The target is the DUF2164 domain-containing protein, a bacterial protein or one domain of it, and the binder is an antibody Fv.

Target: MKKRSVLDTITLEKAERETLIAEIQTYFSVERDEVLGTIAADMILDFFLDTLGKVTYNKALSDSKYWFQKRLEEISYDYDLLYKKGRS

Starting VH and VL: VH: EVQLVESGPGLVQPSQSLSITCTVSGFSLTDYSVHWVRQSPGKGLEWLGVIYAEGVTSYNAAFISRLSITKDNSKSQVFFKMNSLQPNDTAVYYCDRRVSGPVSETYWGQGTLVTVSA VL: DVLMTQSPLSLPVSLGDQASISCRSSQTTQLILDNKAIEWYLQKPGQSPKLLIYKLSKRYYGVPDRFSGSGSGTDFTLKISRVEAEDLGVYYCFQRLPYSKTFGGGTKLEIK

Backbone model:
Amino acid sequence: MKKRSVLDTITLEKAERETLIAEIQTYFSVERDEVLGTIAADMILDFFLDTLGKVTYNKALSDSKYWFQKRLEEISYDYDLLYKKGRS
Amino acid sequence: EVQLVESGPGLVQPSQSLSITCTVSGFSLTDYSVHWVRQSPGKGLEWLGVIYAEGVTSYNAAFISRLSITKDNSKSQVFFKMNSLQPNDTAVYYCDRRVSGPVSETYWGQGTLVTVSA
Amino acid sequence: DVLMTQSPLSLPVSLGDQASISCRSSQTTQLILDNKAIEWYLQKPGQSPKLLIYKLSKRYYGVPDRFSGSGSGTDFTLKISRVEAEDLGVYYCFQRLPYSKTFGGGTKLEIK
């Protein structure tokens, strides 16, 4: 049972993980003229998921939260316009 | 100054083995890969294989059964050996250092013509 | 293994013309970086091949800005905006995948 991993780590579908491993291997081939094994690429992927992945995930959450807060403020303003005005 | 120089036999009889030495200078084989390419009038450029800085090799699938690339880092030499040559293996053979990482420069040898007699 | 199909085989031009050379990879992938594995070379008679373009679209040192590389998926293009006499020769595309490295068949750029 892996309940803790969903909350503690970023997890990928198997196909997504395999694609990213291949991307990492291609990067080393193109950028460094090196062959990188699958196990080494998998370890690099895990490193980035634990570091960059968490940073970008939290940034996306913060941006989404900010957007929702702005939308709620707009709705609240619109709602206040429903009140009847006494004298203009 | 970076240089790669191929040294080969010139003429090879059918079914014999080809051995070419690539002597490099101006860089260390512990830091860079060396690739092998040949060129023939009928097929143009063909990539044959590579030996990486760490000593790992990779070969074109069409040649893997008869090609071996090795090196001696201390002598700055890369060794190319191809077995069972036939007349259609007649080509100019090059060793080269490809663009990579923080070094973006490429260097090719002048090439060595290998003729396989009929 | 990946095949690189290059067209046209021969491209006659007048000096000052635009030229466009096509290269197609037989491998279809969803990898973003596969198109970054494309290089273009020019070989003049009696010389070793010279790198023009690497990482799909980056010009090598000393290569004039009239050369440009582009492409996506399996289709790649080298363009020369105004052909000069020094541009004549045979052009090769090359795909540098981790376990498969393949040249195209070549395109001869020549005067009409």
């Amino acid at each position: 049972m892996k309940k803790r991993s969903v909350l503690d780590t970023i997890t990928l579908e198997k196909a997504e993980r395999e694609t990213l491993i291949a991307e990492i291997q291609t990067y080393f081939s193109v950028e460094r003229d090196e062959v990188l094994g699958t196990i080494a690429a998998d370890m690099i992927l895990d490193f980035f998921l634990d570091t960059l992945g968490k940073v970008t995930y939290n940034k996306a959450l913060s941006d989404s939260k900010y957007w929702f807060q702005k939308r709620l403020e707009e709705i609240s303003y619109d709602y206040d316009l429903l009140y009847k005005k006494g004298r203009s | 100054e970076v240089q790669l120089v191929e040294s080969g036999p010139g003429l090879v009889q059918p079914s014999q083995s080809l051995s070419i030495t690539c002597t490099v200078s101006g860089f260390s084989l512990t830091d860079y890969s060396v690739h092998w390419v040949r060129q023939s009038p009928g097929k143009g450029l063909e990539w044959l294989g590579v030996i990486y800085a760490e000593g790992v090799t990779s070969y074109n699938a069409a040649f893997i059964s008869r090609l071996s690339i090795t090196k001696d880092n201390s002598k700055s030499q890369v060794f190319f050996k191809m077995n069972s040559l036939q007349p259609n293996d007649t080509a100019v053979y090059y060793c080269d250092r490809r663009v990579s990482g923080p070094v973006s420069e490429t260097y090719w040898g002048q090439g060595t013509l290998v003729t396989v007699s009929a | 293994d990946v095949l690189m199909t290059q067209s046209p085989l021969s491209l006659p031009v007048s000096l000052g013309d635009q030229a466009s050379i096509s290269c197609r990879s037989s491998q279809t992938t969803q990898l973003i970086l596969d198109n970054k594995a494309i290089e273009w070379y020019l070989q003049k008679p009696g010389q070793s091949p010279k790198l023009l373009i690497y990482k799909l679209s980056k010009r090598y040192y000393g290569v004039p800005d009239r050369f440009s590389g582009s492409g996506s998926g399996t289709d790649f293009t080298l363009k020369i905006s105004r052909v000069e006499a020094e541009d004549l020769g045979v052009y090769y595309c090359f795909q540098r995948l981790p376990y498969s490295k393949t040249f195209g068949g070549g395109t001869k750029l020549e005067i009409k």

Every structure and every verdict on binding below was computed by a structure prediction model; no assay has tested any of it. Residues are numbered sequentially along each chain.

The first round changed three neighbours in CDR-L3 of VL: leucine 97 to isoleucine, proline 98 to glutamine and tyrosine 99 to asparagine. The model could not place the starting design dependably, so their earlier contacts are unknown. With all three mutations, the Fv was predicted to bind far better, and it became the template. Ile97 made slight contact with the target's Thr26. Gln98 lay against Ala22 and Gln25, with a side-chain hydrogen bond to Gln25 and a backbone one to Thr26, while the Asn99 side chain hydrogen-bonded to the backbone of Leu36. The new polar side chains probably helped by offering hydrogen bonds, though the three mutations were not separated.

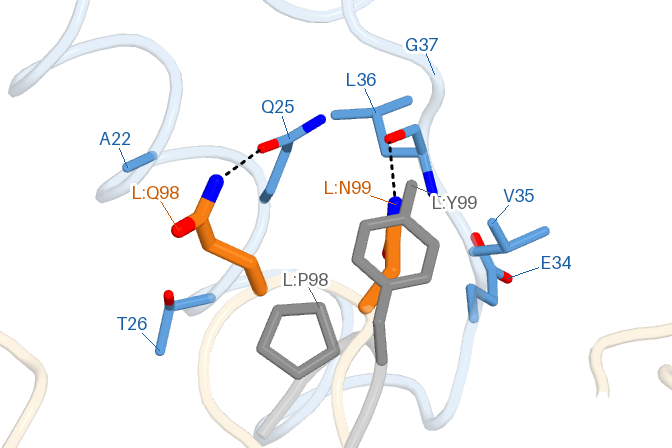
VL proline 98 to glutamine and tyrosine 99 to asparagine, near target residues Ala22, Gln25, Thr26 and Leu36 (old side chains gray, new ones orange, target blue). Each close-up shows one of several predicted models, with close polar atoms joined by dashes; the description keeps to bonds found in a majority of the models.

Round two combined VH serine 33 to glycine (CDR-H1), VL threonine 29 to valine (CDR-L1) and VL asparagine 99 to tyrosine. Ser33 had hydrogen-bonded to the backbone of the target's Asp33, Thr29 had grazed Thr19, and Asn99 held the Leu36 backbone. The modelled interaction became far weaker, and the template stayed. Gly33 kept only slight contact with Asp33, and Val29 had none that lasted. Tyr99, however, lay against Val35 and Leu36 and hydrogen-bonded to the backbone of Leu36 and Gly37. That is more contact than asparagine made, so the contacts do not explain the drop.

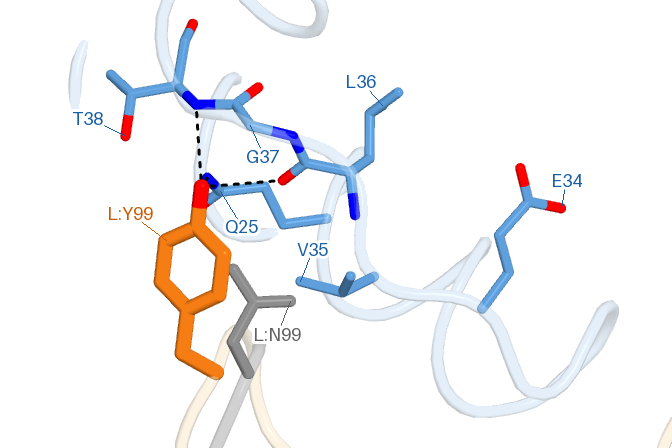
VL asparagine 99 to tyrosine, near target residues Val35, Leu36 and Gly37.

Next came VH serine 33 to threonine, VL isoleucine 32 to phenylalanine (CDR-L1) and VL isoleucine 97 to tryptophan. In the template, Ser33 bonded to the Asp33 backbone, Ile32 made a backbone hydrogen bond to Glu23, and Ile97 just met Thr26. This trio was predicted to bind far worse and was dropped. Thr33 rested against Asp33, Trp97 against Thr26 and Phe32 against Leu20. The backbone hydrogen bonds to Glu23 from VL positions 32 and 33 both vanished, which may be part of the cost.

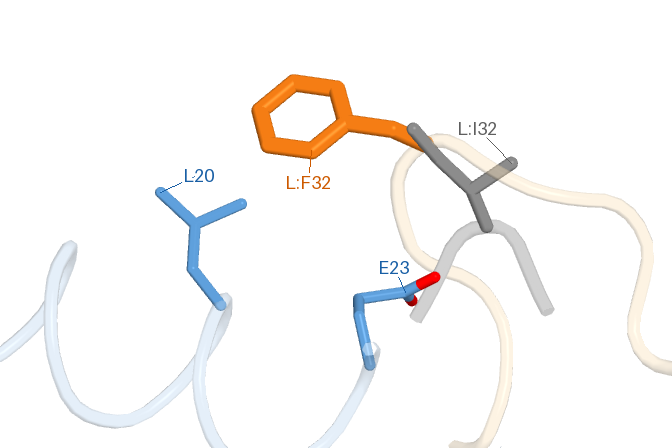
VL isoleucine 32 to phenylalanine, near target residues Leu20 and Glu23.

In the fourth round, two VH positions changed: tyrosine 52 to aspartate in CDR-H2 and serine 100 to arginine in CDR-H3. Tyr52 had lain against the target's Asp33, Glu34 and Val35, and Ser100 against Arg32 and Asp33. Predicted binding improved plainly, and both mutations entered the template. Asp52 touched Val35 and hydrogen-bonded to its backbone through the side chain. Arg100 met the same two residues as the serine had; its positive charge close to the negative Asp33 is a likely benefit, though the pair was tested together.

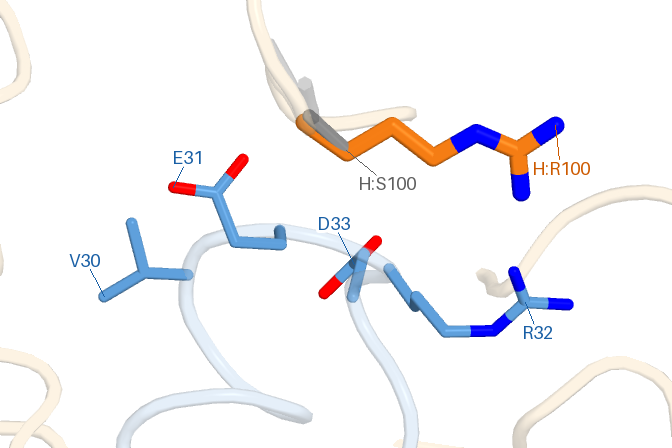
VH serine 100 to arginine, near target residues Arg32 and Asp33.

Round five paired VH valine 99 to lysine (CDR-H3), a position that only grazed Asp33, with VL arginine 96 to glutamine (CDR-L3). Arg96 had been busy: hydrogen bonds to Ser29, contact with Val30 and a salt bridge with Asp33. The modelled interaction got weaker, so the template was kept. Gln96 retained a backbone hydrogen bond to Ser29 and its contact with Val30, but the salt bridge was gone. A neutral side chain cannot replace that charge pairing, which probably contributed.

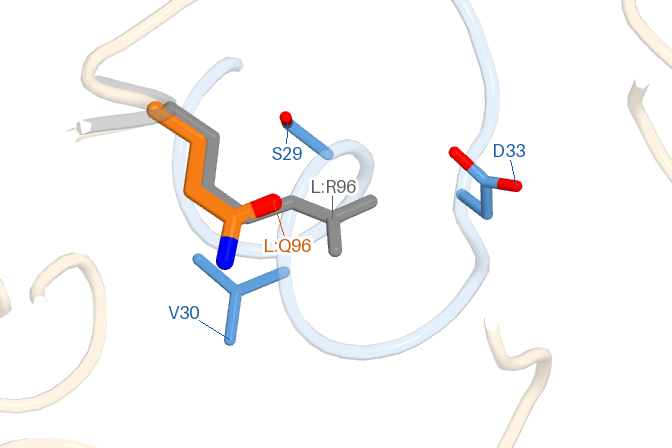
VL arginine 96 to glutamine, near target residues Ser29, Val30 and Asp33.

Three mutations followed: VH aspartate 52 to tyrosine, VH proline 102 to glycine (CDR-H3) and VL asparagine 35 to aspartate (CDR-L1). Asp52 held Val35, Pro102 brushed Glu31, and Asn35 had no steady contact. The combination was predicted to bind worse and went no further. Tyr52 lay against Asp33, Glu34 and Val35 again but made no hydrogen bond, and the other two new residues touched nothing steadily. A bulky ring may simply suit this spot less than a small side chain.

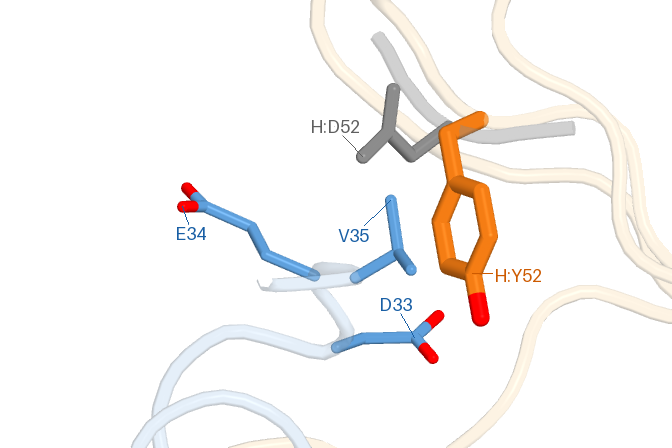
VH aspartate 52 to tyrosine, near target residues Asp33, Glu34 and Val35.

Round seven altered VH glycine 101 to asparagine (CDR-H3), VL arginine 96 to lysine and VL lysine 101 to aspartate (CDR-L3). Gly101 paired backbone to backbone with Val30 and Glu31, Arg96 bound Ser29 and Asp33 as before, and Lys101 skimmed Ser29. Again the prediction was for weaker binding, and the template held. Asn101 kept the pairing with Glu31 only, and Asp101 lost contact. Lys96 touched just Val30: it carries arginine's charge, yet the model showed no salt bridge to Asp33, a plausible part of the loss.

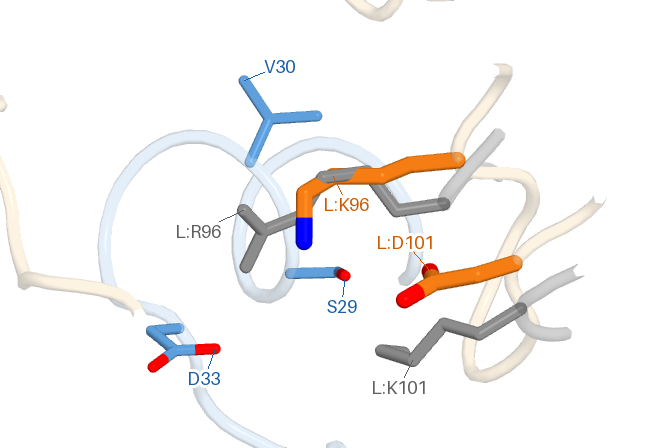
VL arginine 96 to lysine and lysine 101 to aspartate, near target residues Ser29, Val30 and Asp33.

The eighth round tried VH proline 102 to asparagine and VL glutamine 98 to serine. Pro102 had only a slight touch on Glu31; Gln98 lay against Ala22 and Gln25, bonded to Gln25, and made backbone hydrogen bonds to Thr26 and Ser29. Predicted binding was essentially unchanged, and the template was not replaced. Asn102 had no steady contact. Ser98 kept the hydrogen bonds to Gln25 and Thr26 while giving up the packing, perhaps because it is still polar enough to do the essential work.

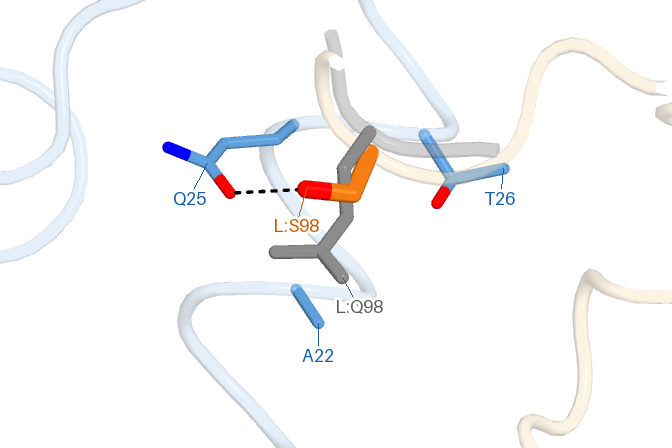
VL glutamine 98 to serine, near target residues Ala22, Gln25 and Thr26.

Then came VH aspartate 52 to tryptophan, VL leucine 33 to proline (CDR-L1) and VL lysine 101 to phenylalanine. Asp52 held Val35, Leu33 lay against Thr26 and Tyr27 with a backbone hydrogen bond to Glu23, and Lys101 skimmed Ser29. The Fv was now predicted to bind far worse, and the mutations were discarded. The model no longer gave a dependable placement, so there are no new contacts to read. Proline's poorer backbone hydrogen bonding at position 33 is one possible cause among three changes.

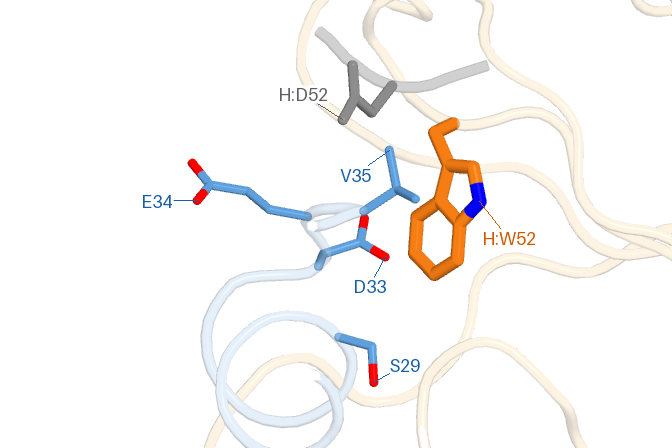
VH aspartate 52 to tryptophan, near target residues Asp33, Glu34 and Val35.

Round ten joined VH aspartate 52 to tyrosine with VL glutamine 98 to proline. The old residues were the Val35 contact in CDR-H2 and the hydrogen-bonding glutamine in CDR-L3 that reached Gln25, Thr26 and Ser29. The modelled interaction weakened severely, with no reliable placement, and the template survived. Tyrosine 52 had cost less in its earlier company, which points suspicion at Pro98, whose side chain cannot hydrogen-bond.

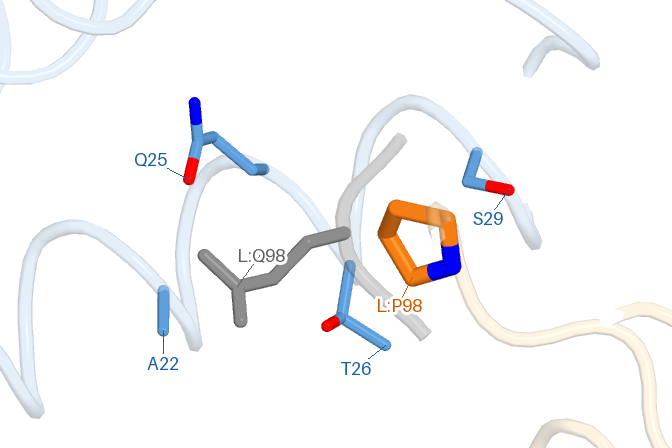
VL glutamine 98 to proline, near target residues Ala22, Gln25, Thr26 and Ser29.

VH arginine 98 to lysine (CDR-H3) and VL alanine 37 to proline (CDR-L1) were next. Arg98 lightly touched Asp33, and Ala37 did the same to Thr26 and Val30. Predicted binding stayed about level, so neither mutation was adopted. Lys98 kept the light touch, as might be expected when one positive side chain replaces another. Pro37 rested against Thr26, and contacts with Thr26 and Tyr27 passed from VL Leu33 to Asn35.

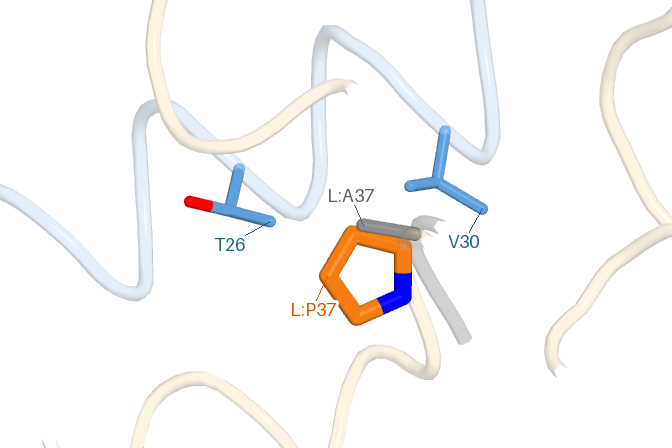
VL alanine 37 to proline, near target residues Thr26 and Val30.

The twelfth round took VH arginine 100 to tyrosine, VL isoleucine 97 to asparagine and VL lysine 101 to threonine. Arg100 lay against Arg32 and Asp33, while Ile97 and Lys101 had only slight contact with Thr26 and Ser29. This version was predicted to bind far worse, again without a dependable placement, and the template remained. Losing arginine's positive charge beside Asp33 may have hurt, but the other two changes could share the blame.

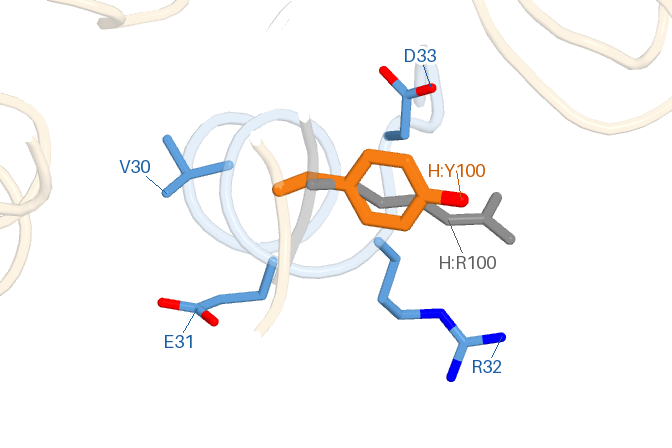
VH arginine 100 to tyrosine, near target residues Arg32 and Asp33.

Round thirteen brought VH aspartate 52 to phenylalanine, VL leucine 31 to histidine (CDR-L1) and VL isoleucine 97 to tyrosine. Asp52 held Val35, Leu31 covered Ala22 and Glu23, and Ile97 grazed Thr26. Binding was predicted to be worse, and nothing was carried forward. Phe52 spread over Asp33, Glu34 and Val35, Tyr97 lay against Ala22, and His31 merely grazed Thr19. As with tyrosine, a large ring at VH 52 gained contact without a predicted benefit, so bulk there is a reasonable suspect.

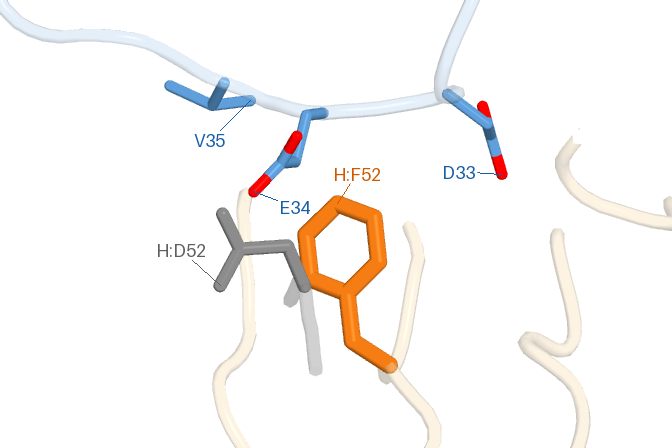
VH aspartate 52 to phenylalanine, near target residues Asp33, Glu34 and Val35.

Another trio followed: VH serine 33 to glycine, VL leucine 31 to isoleucine and VL isoleucine 32 to alanine. Ser33 bonded to the Asp33 backbone, Leu31 covered Ala22 and Glu23, and Ile32 supplied its backbone hydrogen bond to Glu23. The prediction barely moved, and the template was retained. Gly33 only grazed Asp33, Ile31 covered Ala22, Glu23 and Thr26, and Ala32 kept the backbone bond. That bond does not involve the side chain, which may be why alanine was tolerated.

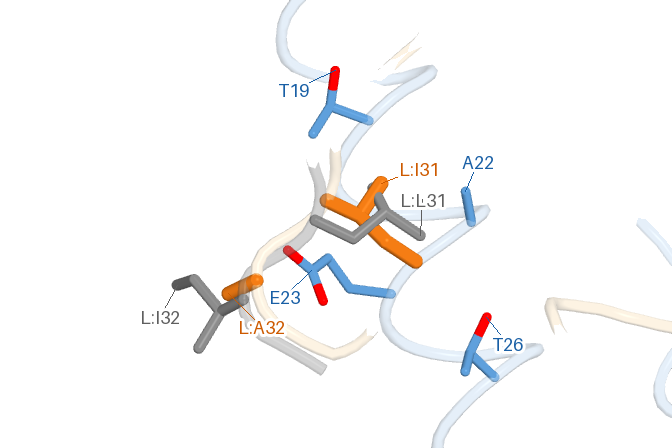
VL leucine 31 to isoleucine and isoleucine 32 to alanine, near target residues Ala22, Glu23 and Thr26.

In round fifteen the mutations were VH serine 33 to alanine, VL aspartate 34 to alanine and VL lysine 36 to serine, the latter two in CDR-L1. Ser33 had its hydrogen bond to the Asp33 backbone, Asp34 touched nothing steadily, and Lys36 brushed Val30. The Fv was predicted to bind better, and all three joined the template. Ala33 only grazed Asp33, Ala34 stayed out of contact, and Ser36 still brushed Val30. VH Asp52 now also lay against Glu34. These contacts do not account for the gain, and no single mutation can claim it.

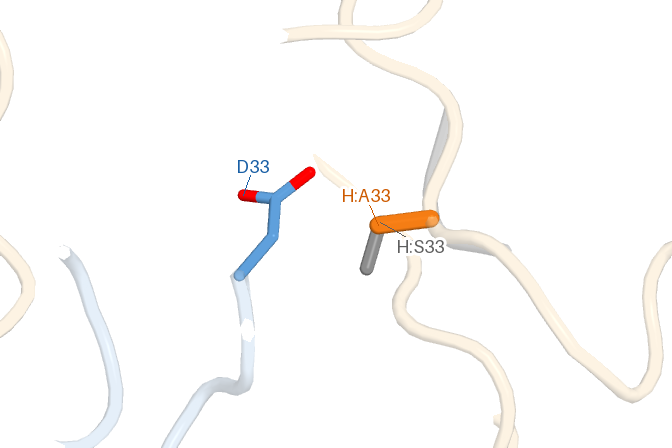
VH serine 33 to alanine, near target residue Asp33.

Round sixteen changed VH arginine 100 to glycine, VL glutamine 98 to proline and VL asparagine 99 to glycine. Arg100 lay against Arg32 and Asp33, Gln98 bonded to Gln25 and Thr26, and Asn99 touched Val35 and held the Leu36 backbone. The modelled interaction became much weaker, leaving the template as it was. Gly100 paired through its backbone with Arg32 and Asp33, but Pro98 kept only packing against Ala22 and Gln25, and Gly99 touched nothing. The loss of polar side-chain bonds in CDR-L3 is a likely contributor.

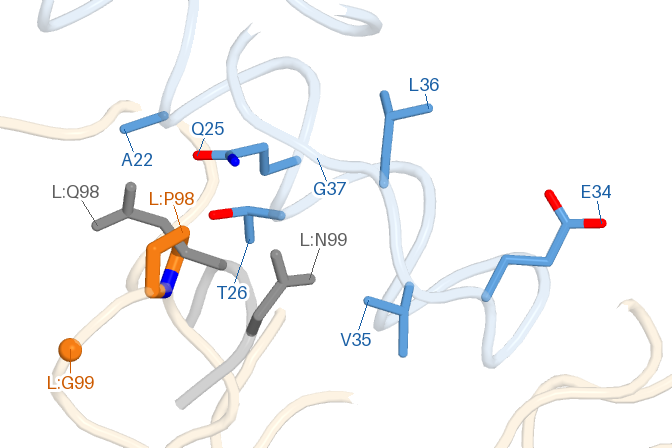
VL glutamine 98 to proline and asparagine 99 to glycine, near target residues Ala22, Gln25, Val35 and Leu36.

Round seventeen put together VH valine 50 to isoleucine (CDR-H2), VH aspartate 52 to glycine and VL leucine 33 to methionine. Val50 grazed Val35, Asp52 touched Glu34 and Val35 and bonded to the Val35 backbone, and Leu33 held Glu23, Thr26 and Tyr27. Predicted binding was about the same, so the template did not change. Gly52 lost its contacts, but Ile50 now lay against Val35, and Met33 kept Leu33's contacts and added Val30. Those hydrophobic gains may have offset what glycine gave up.

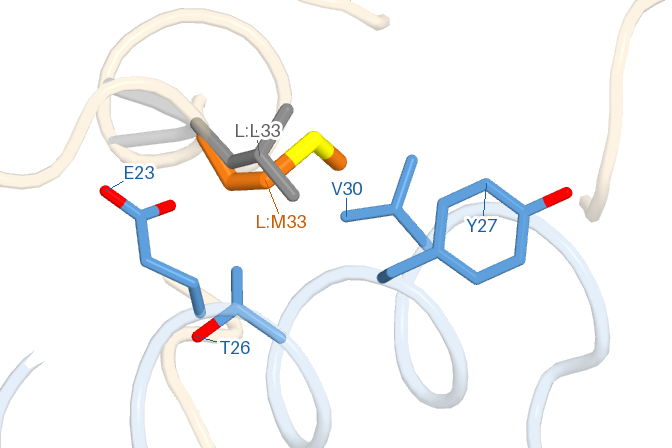
VL leucine 33 to methionine, near target residues Glu23, Thr26, Tyr27 and Val30.

The best design overall is therefore the one from round fifteen, predicted to bind far better than the start, with moderate confidence in its modelled interface.

Best VH and VL: VH: EVQLVESGPGLVQPSQSLSITCTVSGFSLTDYAVHWVRQSPGKGLEWLGVIDAEGVTSYNAAFISRLSITKDNSKSQVFFKMNSLQPNDTAVYYCDRRVRGPVSETYWGQGTLVTVSA VL: DVLMTQSPLSLPVSLGDQASISCRSSQTTQLILANSAIEWYLQKPGQSPKLLIYKLSKRYYGVPDRFSGSGSGTDFTLKISRVEAEDLGVYYCFQRIQNSKTFGGGTKLEIK

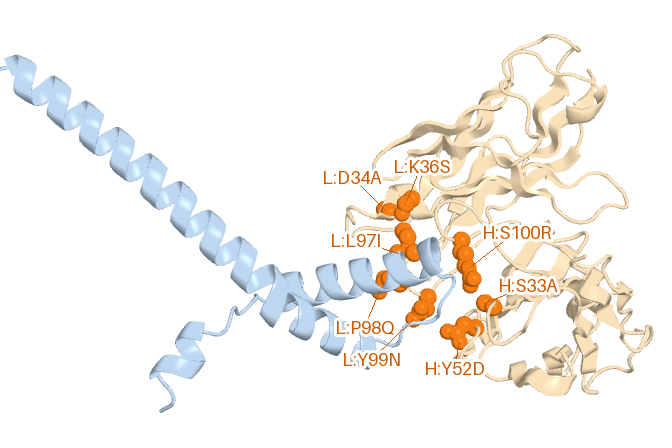
The whole complex, with the target pale blue, the binder pale orange and the side chains that differ from the start as orange spheres.

What the predictions favor is a binder that matches a stretch of helix and loop, from about Ala22 to Leu36 of the target, with polar, charged and hydrophobic side chains each in their place. In CDR-L3, position 96 favors arginine, which pairs with Asp33; glutamine and lysine both appeared in weaker combinations. Position 98 favors a small or medium polar residue: glutamine and serine served about equally, while proline accompanied two severe losses. Asparagine is the safest choice at 99, since tyrosine and glycine came only with large drops, though never alone. Isoleucine at 97 and lysine at 101 are likewise best kept, on equally indirect evidence.

In CDR-L1, positions 31 and 33 want hydrophobic side chains: isoleucine and methionine were tolerated there, whereas histidine at 31 and proline at 33 came with losses. Position 32 matters mainly for its backbone bond to Glu23, so alanine is acceptable and phenylalanine doubtful.

On VH, arginine at 100 is favored beside Asp33; tyrosine and glycine there both came with large losses. Position 52 favors something small. Aspartate is the proven choice only in the model's terms, glycine was tolerated alongside other changes, and tyrosine, phenylalanine and tryptophan are best avoided. At 33, alanine is favored and the serine's hydrogen bond seems dispensable. Above all, more contact did not reliably mean stronger predicted binding.